# Reshaping a minibinder against a ribbon-helix-helix protein

The surface to be covered was a mostly helical face of a ribbon-helix-helix domain-containing protein from Nisaea sp., a mix of nonpolar and charged side chains. Against it lay the two helices of a 72-residue minibinder. All structures and binding outcomes here were computed, and none was measured.

Target sequence: MPQMQSRDRSRKNVFVGPRRTSVSLEIQVWDALDDVCFREEVTLDEICSDINRRRLSSSMSSSLRMFLLIYYRYMAEVLQRQRRTRPSGLAQRRQTLFPSAYDVALDRFAAEQRAHLDKA

Starting binder: RRRRRRDDDDDEDERRRRRRWRRNDLTIIIKRLRRLVLAVLDDVRDDDDELLKERIEQALEVLEAILEAMQQ

The binder's first helix ran past target Leu79, Tyr72 and Arg65, and its second came back along Met66, Arg73 and Gln80. Each trial made replacements in the binder and was compared with the working design, the best so far.

## Trial 1: V62F

V62F was predicted to improve binding. On the binder's second helix, valine had rested against target Arg73 and Glu77. Phenylalanine kept both and also reached Ala76, although binder Gln58 lost its hydrogen bond to Arg73. A broad ring probably covered the alanine and the nonpolar stems of its charged neighbors better than a short valine could. Phe62 entered the working design.

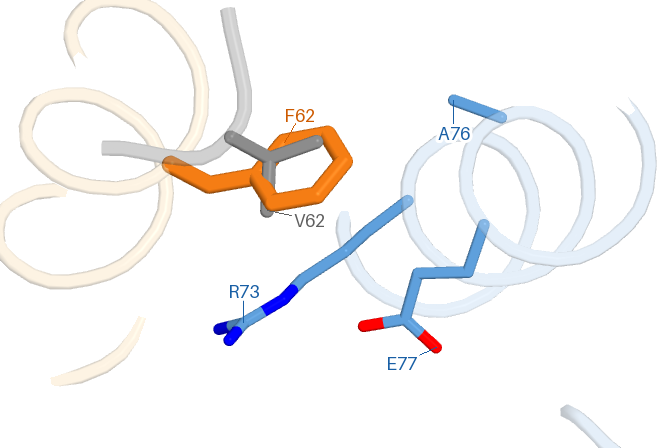
V62F beside target Arg73, Ala76 and Glu77, with the old side chain gray, the new one orange and target residues blue. Each close-up shows one of several predicted models, with close polar atoms joined by dashes; the discussion ignores those that don't recur across predictions.

## Trial 2: A39S/D49S/F62N

With A39S/D49S/F62N, the binder scored far below the working design. Ser39, on the first helix, made a hydrogen bond to target Glu26, but in the binder's loop Ser49 gave up the aspartate's bond to target Ser58. Asn62 held only Arg73 of the ring's partners, and the whole binder shifted. Losing the ring was a plausible cause, though not an isolated one.

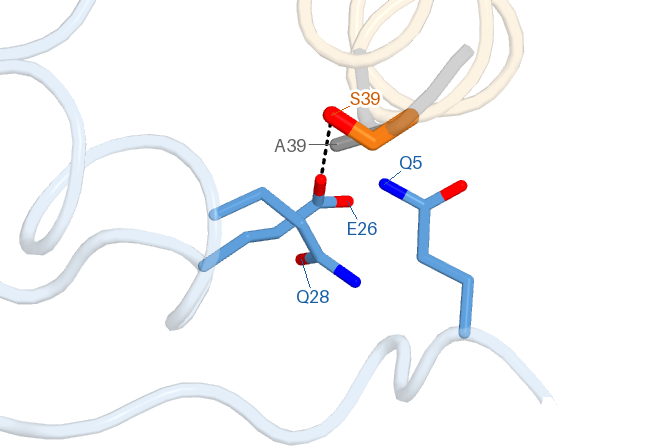
A39S with target Gln5, Glu26 and Gln28.

## Trial 3: D25T/L51F/L52I

D25T/L51F/L52I was predicted to weaken binding. Thr25 traded a salt bridge with target Arg39 for contact with Leu79. Early in the second helix, Phe51 kept the leucine's target partners, Met66, Gln113 and His116, and added Glu112, while Ile52 stayed against Arg65 and Met66. These contacts did not readily explain the decline.

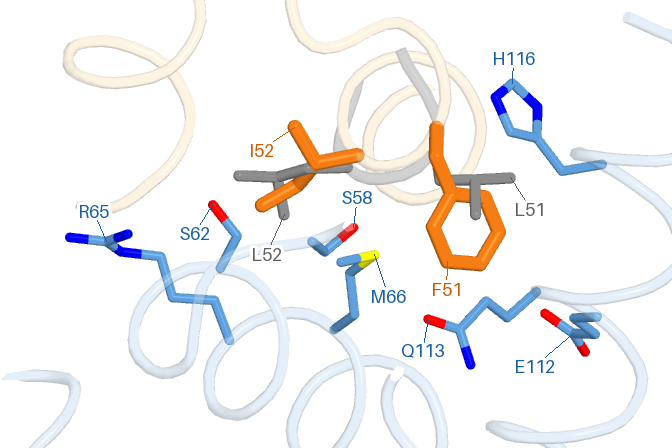
L51F and L52I among target Ser62, Arg65, Met66, Glu112, Gln113 and His116.

## Trial 4: L26V/R35H/F62Y

By the model, L26V/R35H/F62Y was much less likely to bind. On the first helix, the shorter Val26 no longer reached target Ala76, and His35, like the arginine before it, only grazed the target. Tyr62 stayed on target Arg73 and Ala76 but now hydrogen-bonded to the backbone of Glu77. Thinner nonpolar coverage or an awkwardly placed hydroxyl may have been responsible.

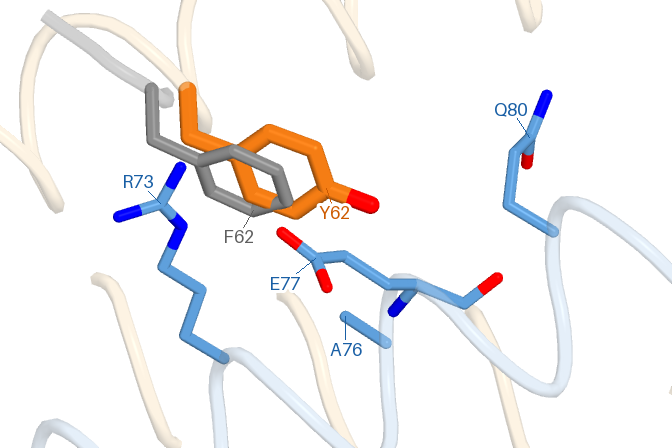
F62Y with target Arg73, Ala76, Glu77 and Gln80.

## Trial 5: M70L

M70L was predicted to be neutral. Near the end of the binder's second helix, methionine had made no lasting contact, and leucine merely brushed target Arg83. This position seemed too peripheral for one nonpolar side chain to beat another, and Met70 stayed.

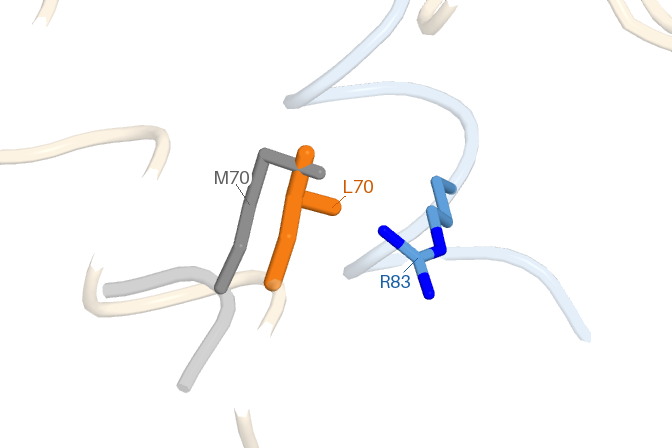
M70L near target Arg83.

## Trial 6: W21M/A39S/L52M

W21M/A39S/L52M was predicted to impair binding severely. Binder Trp21 had lain against target Arg39, a contact that methionine did not keep. Ser39 only skimmed target Glu26 and Val29, and Met52 retained Met66 but let go of Arg65. With packing eroded at every replaced position, no single one could be blamed.

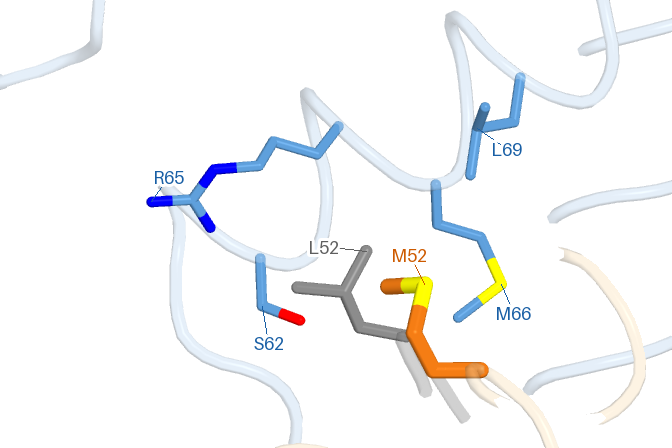
L52M with target Ser62, Arg65, Met66 and Leu69.

## Trial 7: L33A/D43A/F62R

L33A/D43A/F62R scored far below the working design, and no reliable bound arrangement emerged. Binder Leu33 had nestled against target Leu69, Tyr72 and Arg73, a space alanine would leave partly empty. Ala43 could not keep the aspartate's salt bridges to target Arg9 and Arg65, and Arg62 would bring positive charge up to Arg73. Their separate effects were unknown.

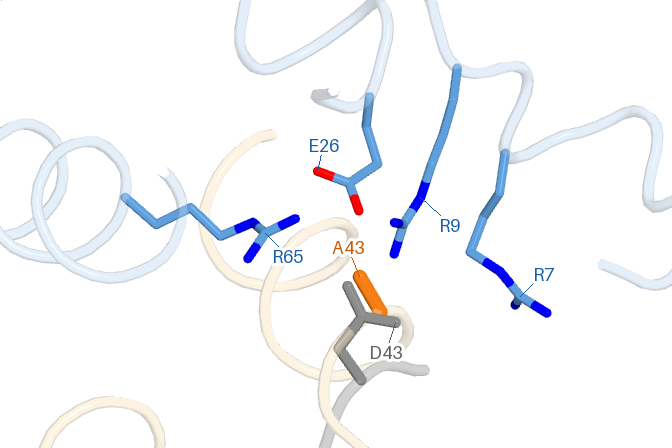
D43A with target Arg7, Arg9, Glu26 and Arg65.

## Trial 8: L26W/L36Y/R55I

The prediction for L26W/L36Y/R55I was strongly deleterious, with the binder's placement left uncertain. Its Leu36 had fitted among target Val29, Leu68, Leu69 and Tyr72, and its Leu26 against Ala76, Leu79 and Arg83. Large aromatic rings may have overfilled these sites. Ile55 also removed the charge that had paired with target Glu112.

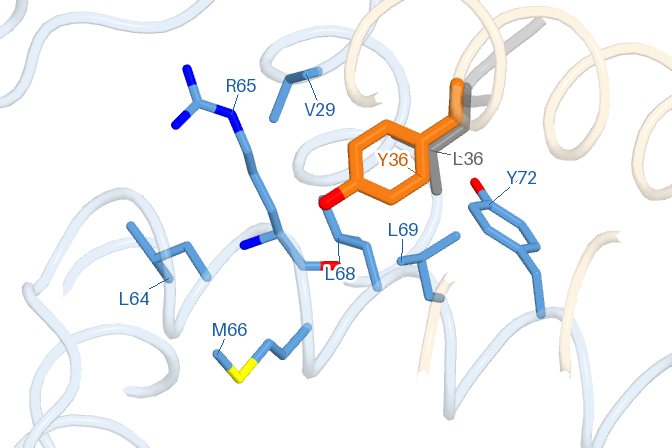
L36Y among target Val29, Arg65, Leu68, Leu69 and Tyr72.

## Trial 9: D25S

D25S scored about level with the working design. On the first helix, serine gave up the aspartate's salt bridge to target Arg39 and made only a glancing contact with Leu79. The bridge apparently contributed little, as is common for ion pairs exposed to water. Asp25 remained in place.

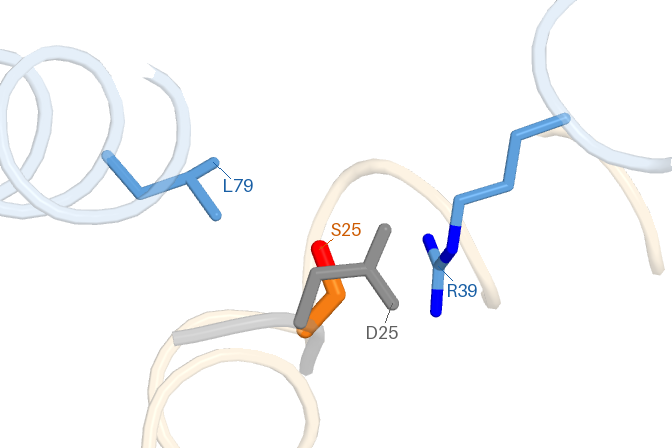
D25S with target Arg39 and Leu79.

## Trial 10: I29R/L33F/R35F

I29R/L33F/R35F made the binder far less likely to bind, by the model, which could not place it with confidence. Binder Ile29 had covered target Tyr72, Met75, Ala76 and Leu79, a largely nonpolar patch where arginine's charge would be costly to bury. One turn along, Phe33 may have crowded Tyr72, while Phe35 replaced an arginine that had hardly engaged the target.

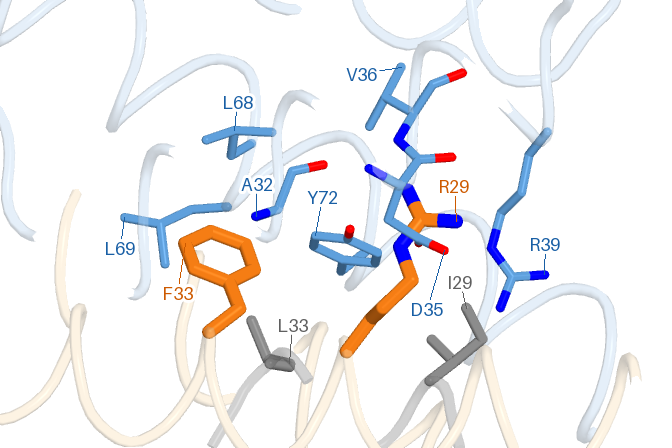
I29R and L33F, overlaid on the earlier pose, near target Asp35, Arg39, Leu69 and Tyr72.

## Trial 11: R32Y/L36Q/A59M

R32Y/L36Q/A59M was predicted to weaken binding greatly, and yielded no trustworthy complex. Tyr32 could not reproduce the arginine's salt bridge to target Asp35. Gln36 put a polar amide where leucine had met target Val29, Leu68 and Leu69. On the second helix, Met59 added bulk where alanine had just reached target Leu69. Each could have disturbed the fit.

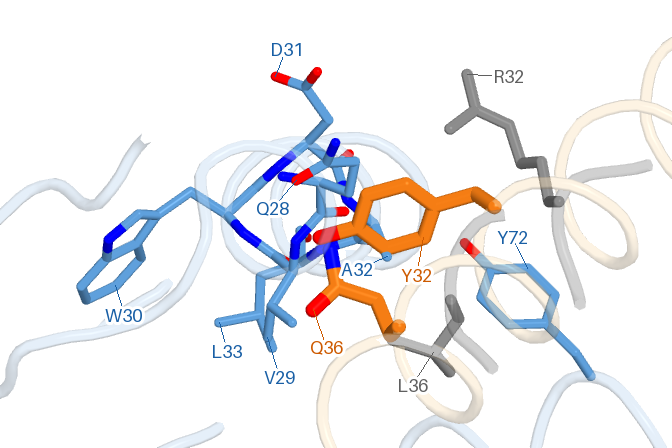
L36Q and R32Y, overlaid on the earlier pose, near target Val29, Asp31, Ala32 and Tyr72.

## Trial 12: A39N/L51Q/L52Y

A39N/L51Q/L52Y also scored far below the working design, without a dependable pose. Binder Leu51 and Leu52 had both pressed on target Met66, and the replacements made one polar and the other much bulkier. Asn39 needed more room than the alanine beside target Glu26 and Gln28. Disrupted packing was a reasonable inference.

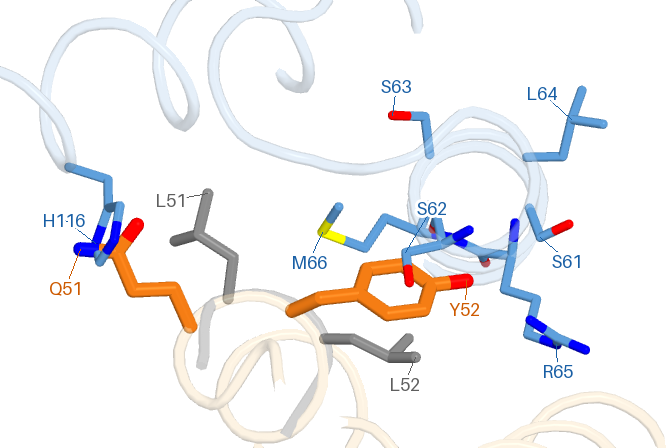
L51Q and L52Y, overlaid on the earlier pose, near target Ser62, Arg65, Met66 and His116.

## Trial 13: R22K/R32Q/R35F

R22K/R32Q/R35F was predicted to impair binding. Along the first helix, position 22 made no steady contact with either side chain, and position 35 remained marginal. Gln32 still leaned on target Tyr72 but lost the salt bridge to Asp35. That was the clearest change at the interface, and so the likeliest explanation, though it was never tested alone.

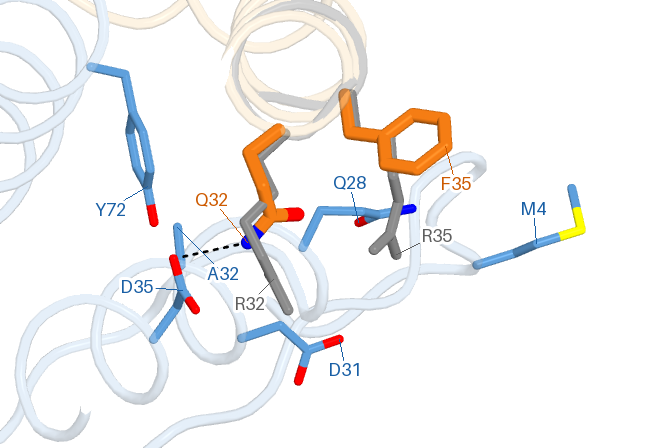
R32Q and R35F with target Gln28, Asp31, Asp35 and Tyr72.

## Trial 14: R23S

R23S left predicted binding essentially unchanged. This first-helix arginine had no steady partner. With serine there, the binder's backbone hydrogen-bonded to target Arg39, as did neighboring binder Asn24. Such bonds at the rim may simply substitute for bonds to water, and the replacement was not kept.

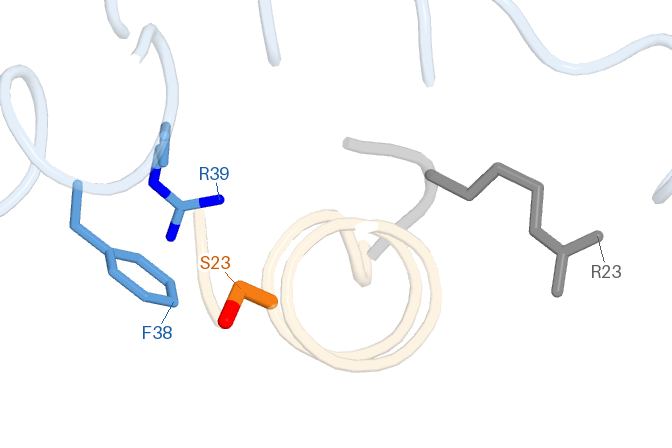
R23S near target Phe38 and Arg39, with the old binder overlaid on the new pose.

## Trial 15: L33A/L51R/I56T

For L33A/L51R/I56T, the model judged binding far less likely and found no convincing pose. Ala33 again removed the leucine from beside target Tyr72. Arg51 introduced a charge where leucine had covered target Met66, and Thr56 replaced an isoleucine that had lightly touched Leu69. Both helices lost nonpolar bulk or character, probably more than the interface could tolerate.

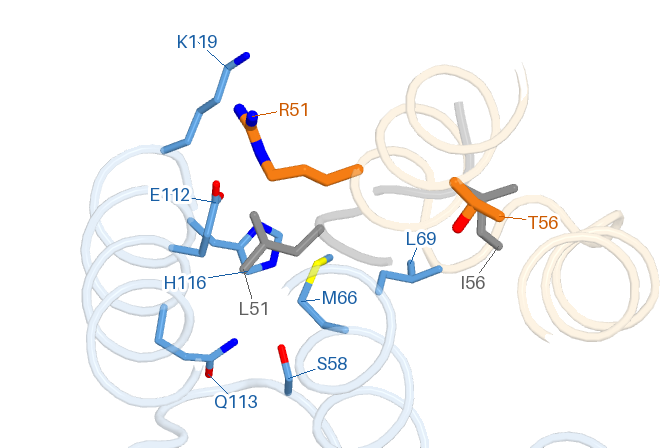
L51R and I56T with target Met66, Leu69, Glu112, Gln113 and His116.

## Trial 16: I29W/L51N/F62M

I29W/L51N/F62M was predicted to be highly deleterious, and the bound geometry was again unresolved. Trp29 may have been too large for the isoleucine's place between target Tyr72 and Leu79. Asn51 offered a short polar group to target Met66, and Met62 substituted a flexible chain for the ring over Ala76.

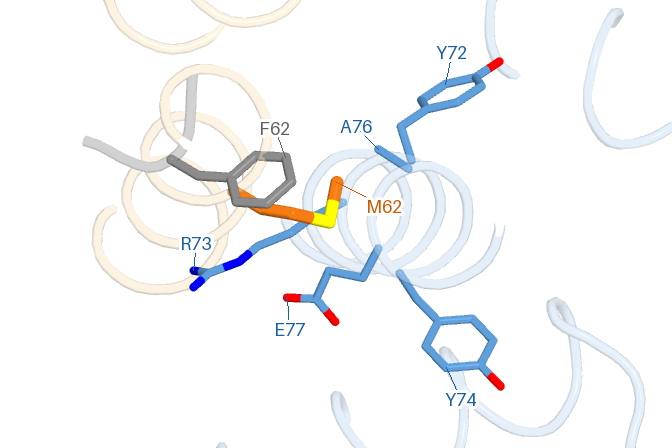
F62M, overlaid on the earlier pose, near target Tyr72, Arg73, Ala76 and Glu77.

## Trial 17: D25S/L51M/A69E

D25S/L51M/A69E was predicted to strengthen binding. Met51 kept the leucine's partners and extended to target Glu112. Late in the second helix, where alanine had scarcely reached target Gln80, Glu69 hydrogen-bonded to it and formed a salt bridge with Arg84.

Ser25 again dropped the bridge to target Arg39. Since it had been neutral alone, the gain probably came from Met51, Glu69 or both. Phe51 had also reached target Glu112, in a design that scored lower, so that contact was no sufficient explanation. All three replacements joined the working design.

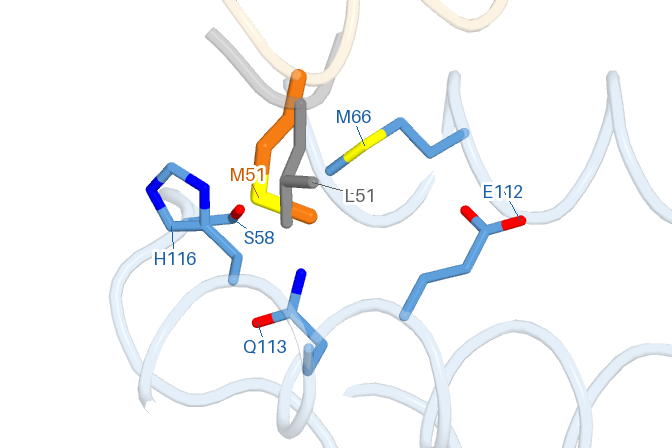
L51M with target Ser58, Met66, Glu112, Gln113 and His116.

## Trial 18: D43A/R55T/Q58R

D43A/R55T/Q58R scored above the updated working design. Ala43 lost the salt bridges to target Arg9 and Arg65, but rested on Arg65 and no longer put a negative charge near Glu26. Binder Asp46 and Asp47 took over those bridges to Arg9 and Arg65, respectively.

On the second helix, Thr55 settled against target Met66, Leu69 and Ile70. Arg58 picked up the salt bridge to Glu112 that Arg55 had held, despite lying near target Arg73 and Lys119. Passing the charge pairing to neighbors may have freed positions 43 and 55 for closer packing. The three replacements were kept together, with none individually credited.

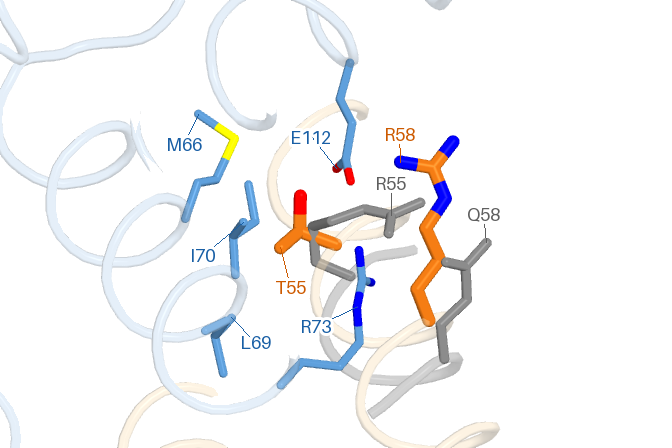
R55T and Q58R with target Met66, Leu69, Ile70, Arg73 and Glu112.

## The resulting design

The best design overall carried D25S/D43A/L51M/R55T/Q58R/V62F/A69E. It scored far above the starting binder, with a confidently predicted interface. Its Glu69 still bonded to target Gln80, though the bridge to Arg84 had not persisted.

Final binder: RRRRRRDDDDDEDERRRRRRWRRNSLTIIIKRLRRLVLAVLDAVRDDDDEMLKETIERALEFLEAILEEMQQ

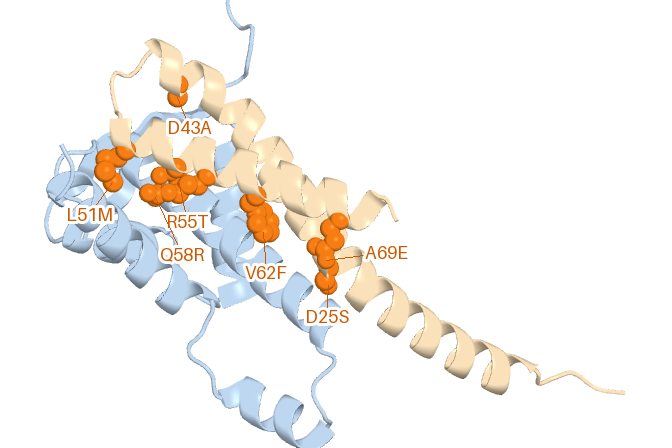
The final complex, with the target pale blue, the binder pale orange and side chains that differ from the start as orange spheres.

## What this target wants

The predictions favored an aliphatic stripe on the binder's first helix, with Leu26, Ile29, Leu33 and Leu36 covering the target from Leu79 past Tyr72 to Val29. On the second helix, they favored leucine or methionine at 51 and leucine at 52 against target Met66, and phenylalanine at 62 over Ala76. That phenylalanine was the only predicted gain traced to a single replacement.

Around this core, the favored design paired binder Arg32 with target Asp35, Arg58 with Glu112, Asp46 with Arg9, Asp47 with Arg65 and Glu69 with Gln80. It used small side chains at binder positions 39, 43 and 55, while the single replacements at 23, 25 and 70 mattered little.

The predictions argued against shrinking the stripe, forcing aromatic rings or polar groups into it, making position 51 polar, or giving up Phe62. Those warnings all came from combined replacements, so they are firmer for the groups than for any one residue.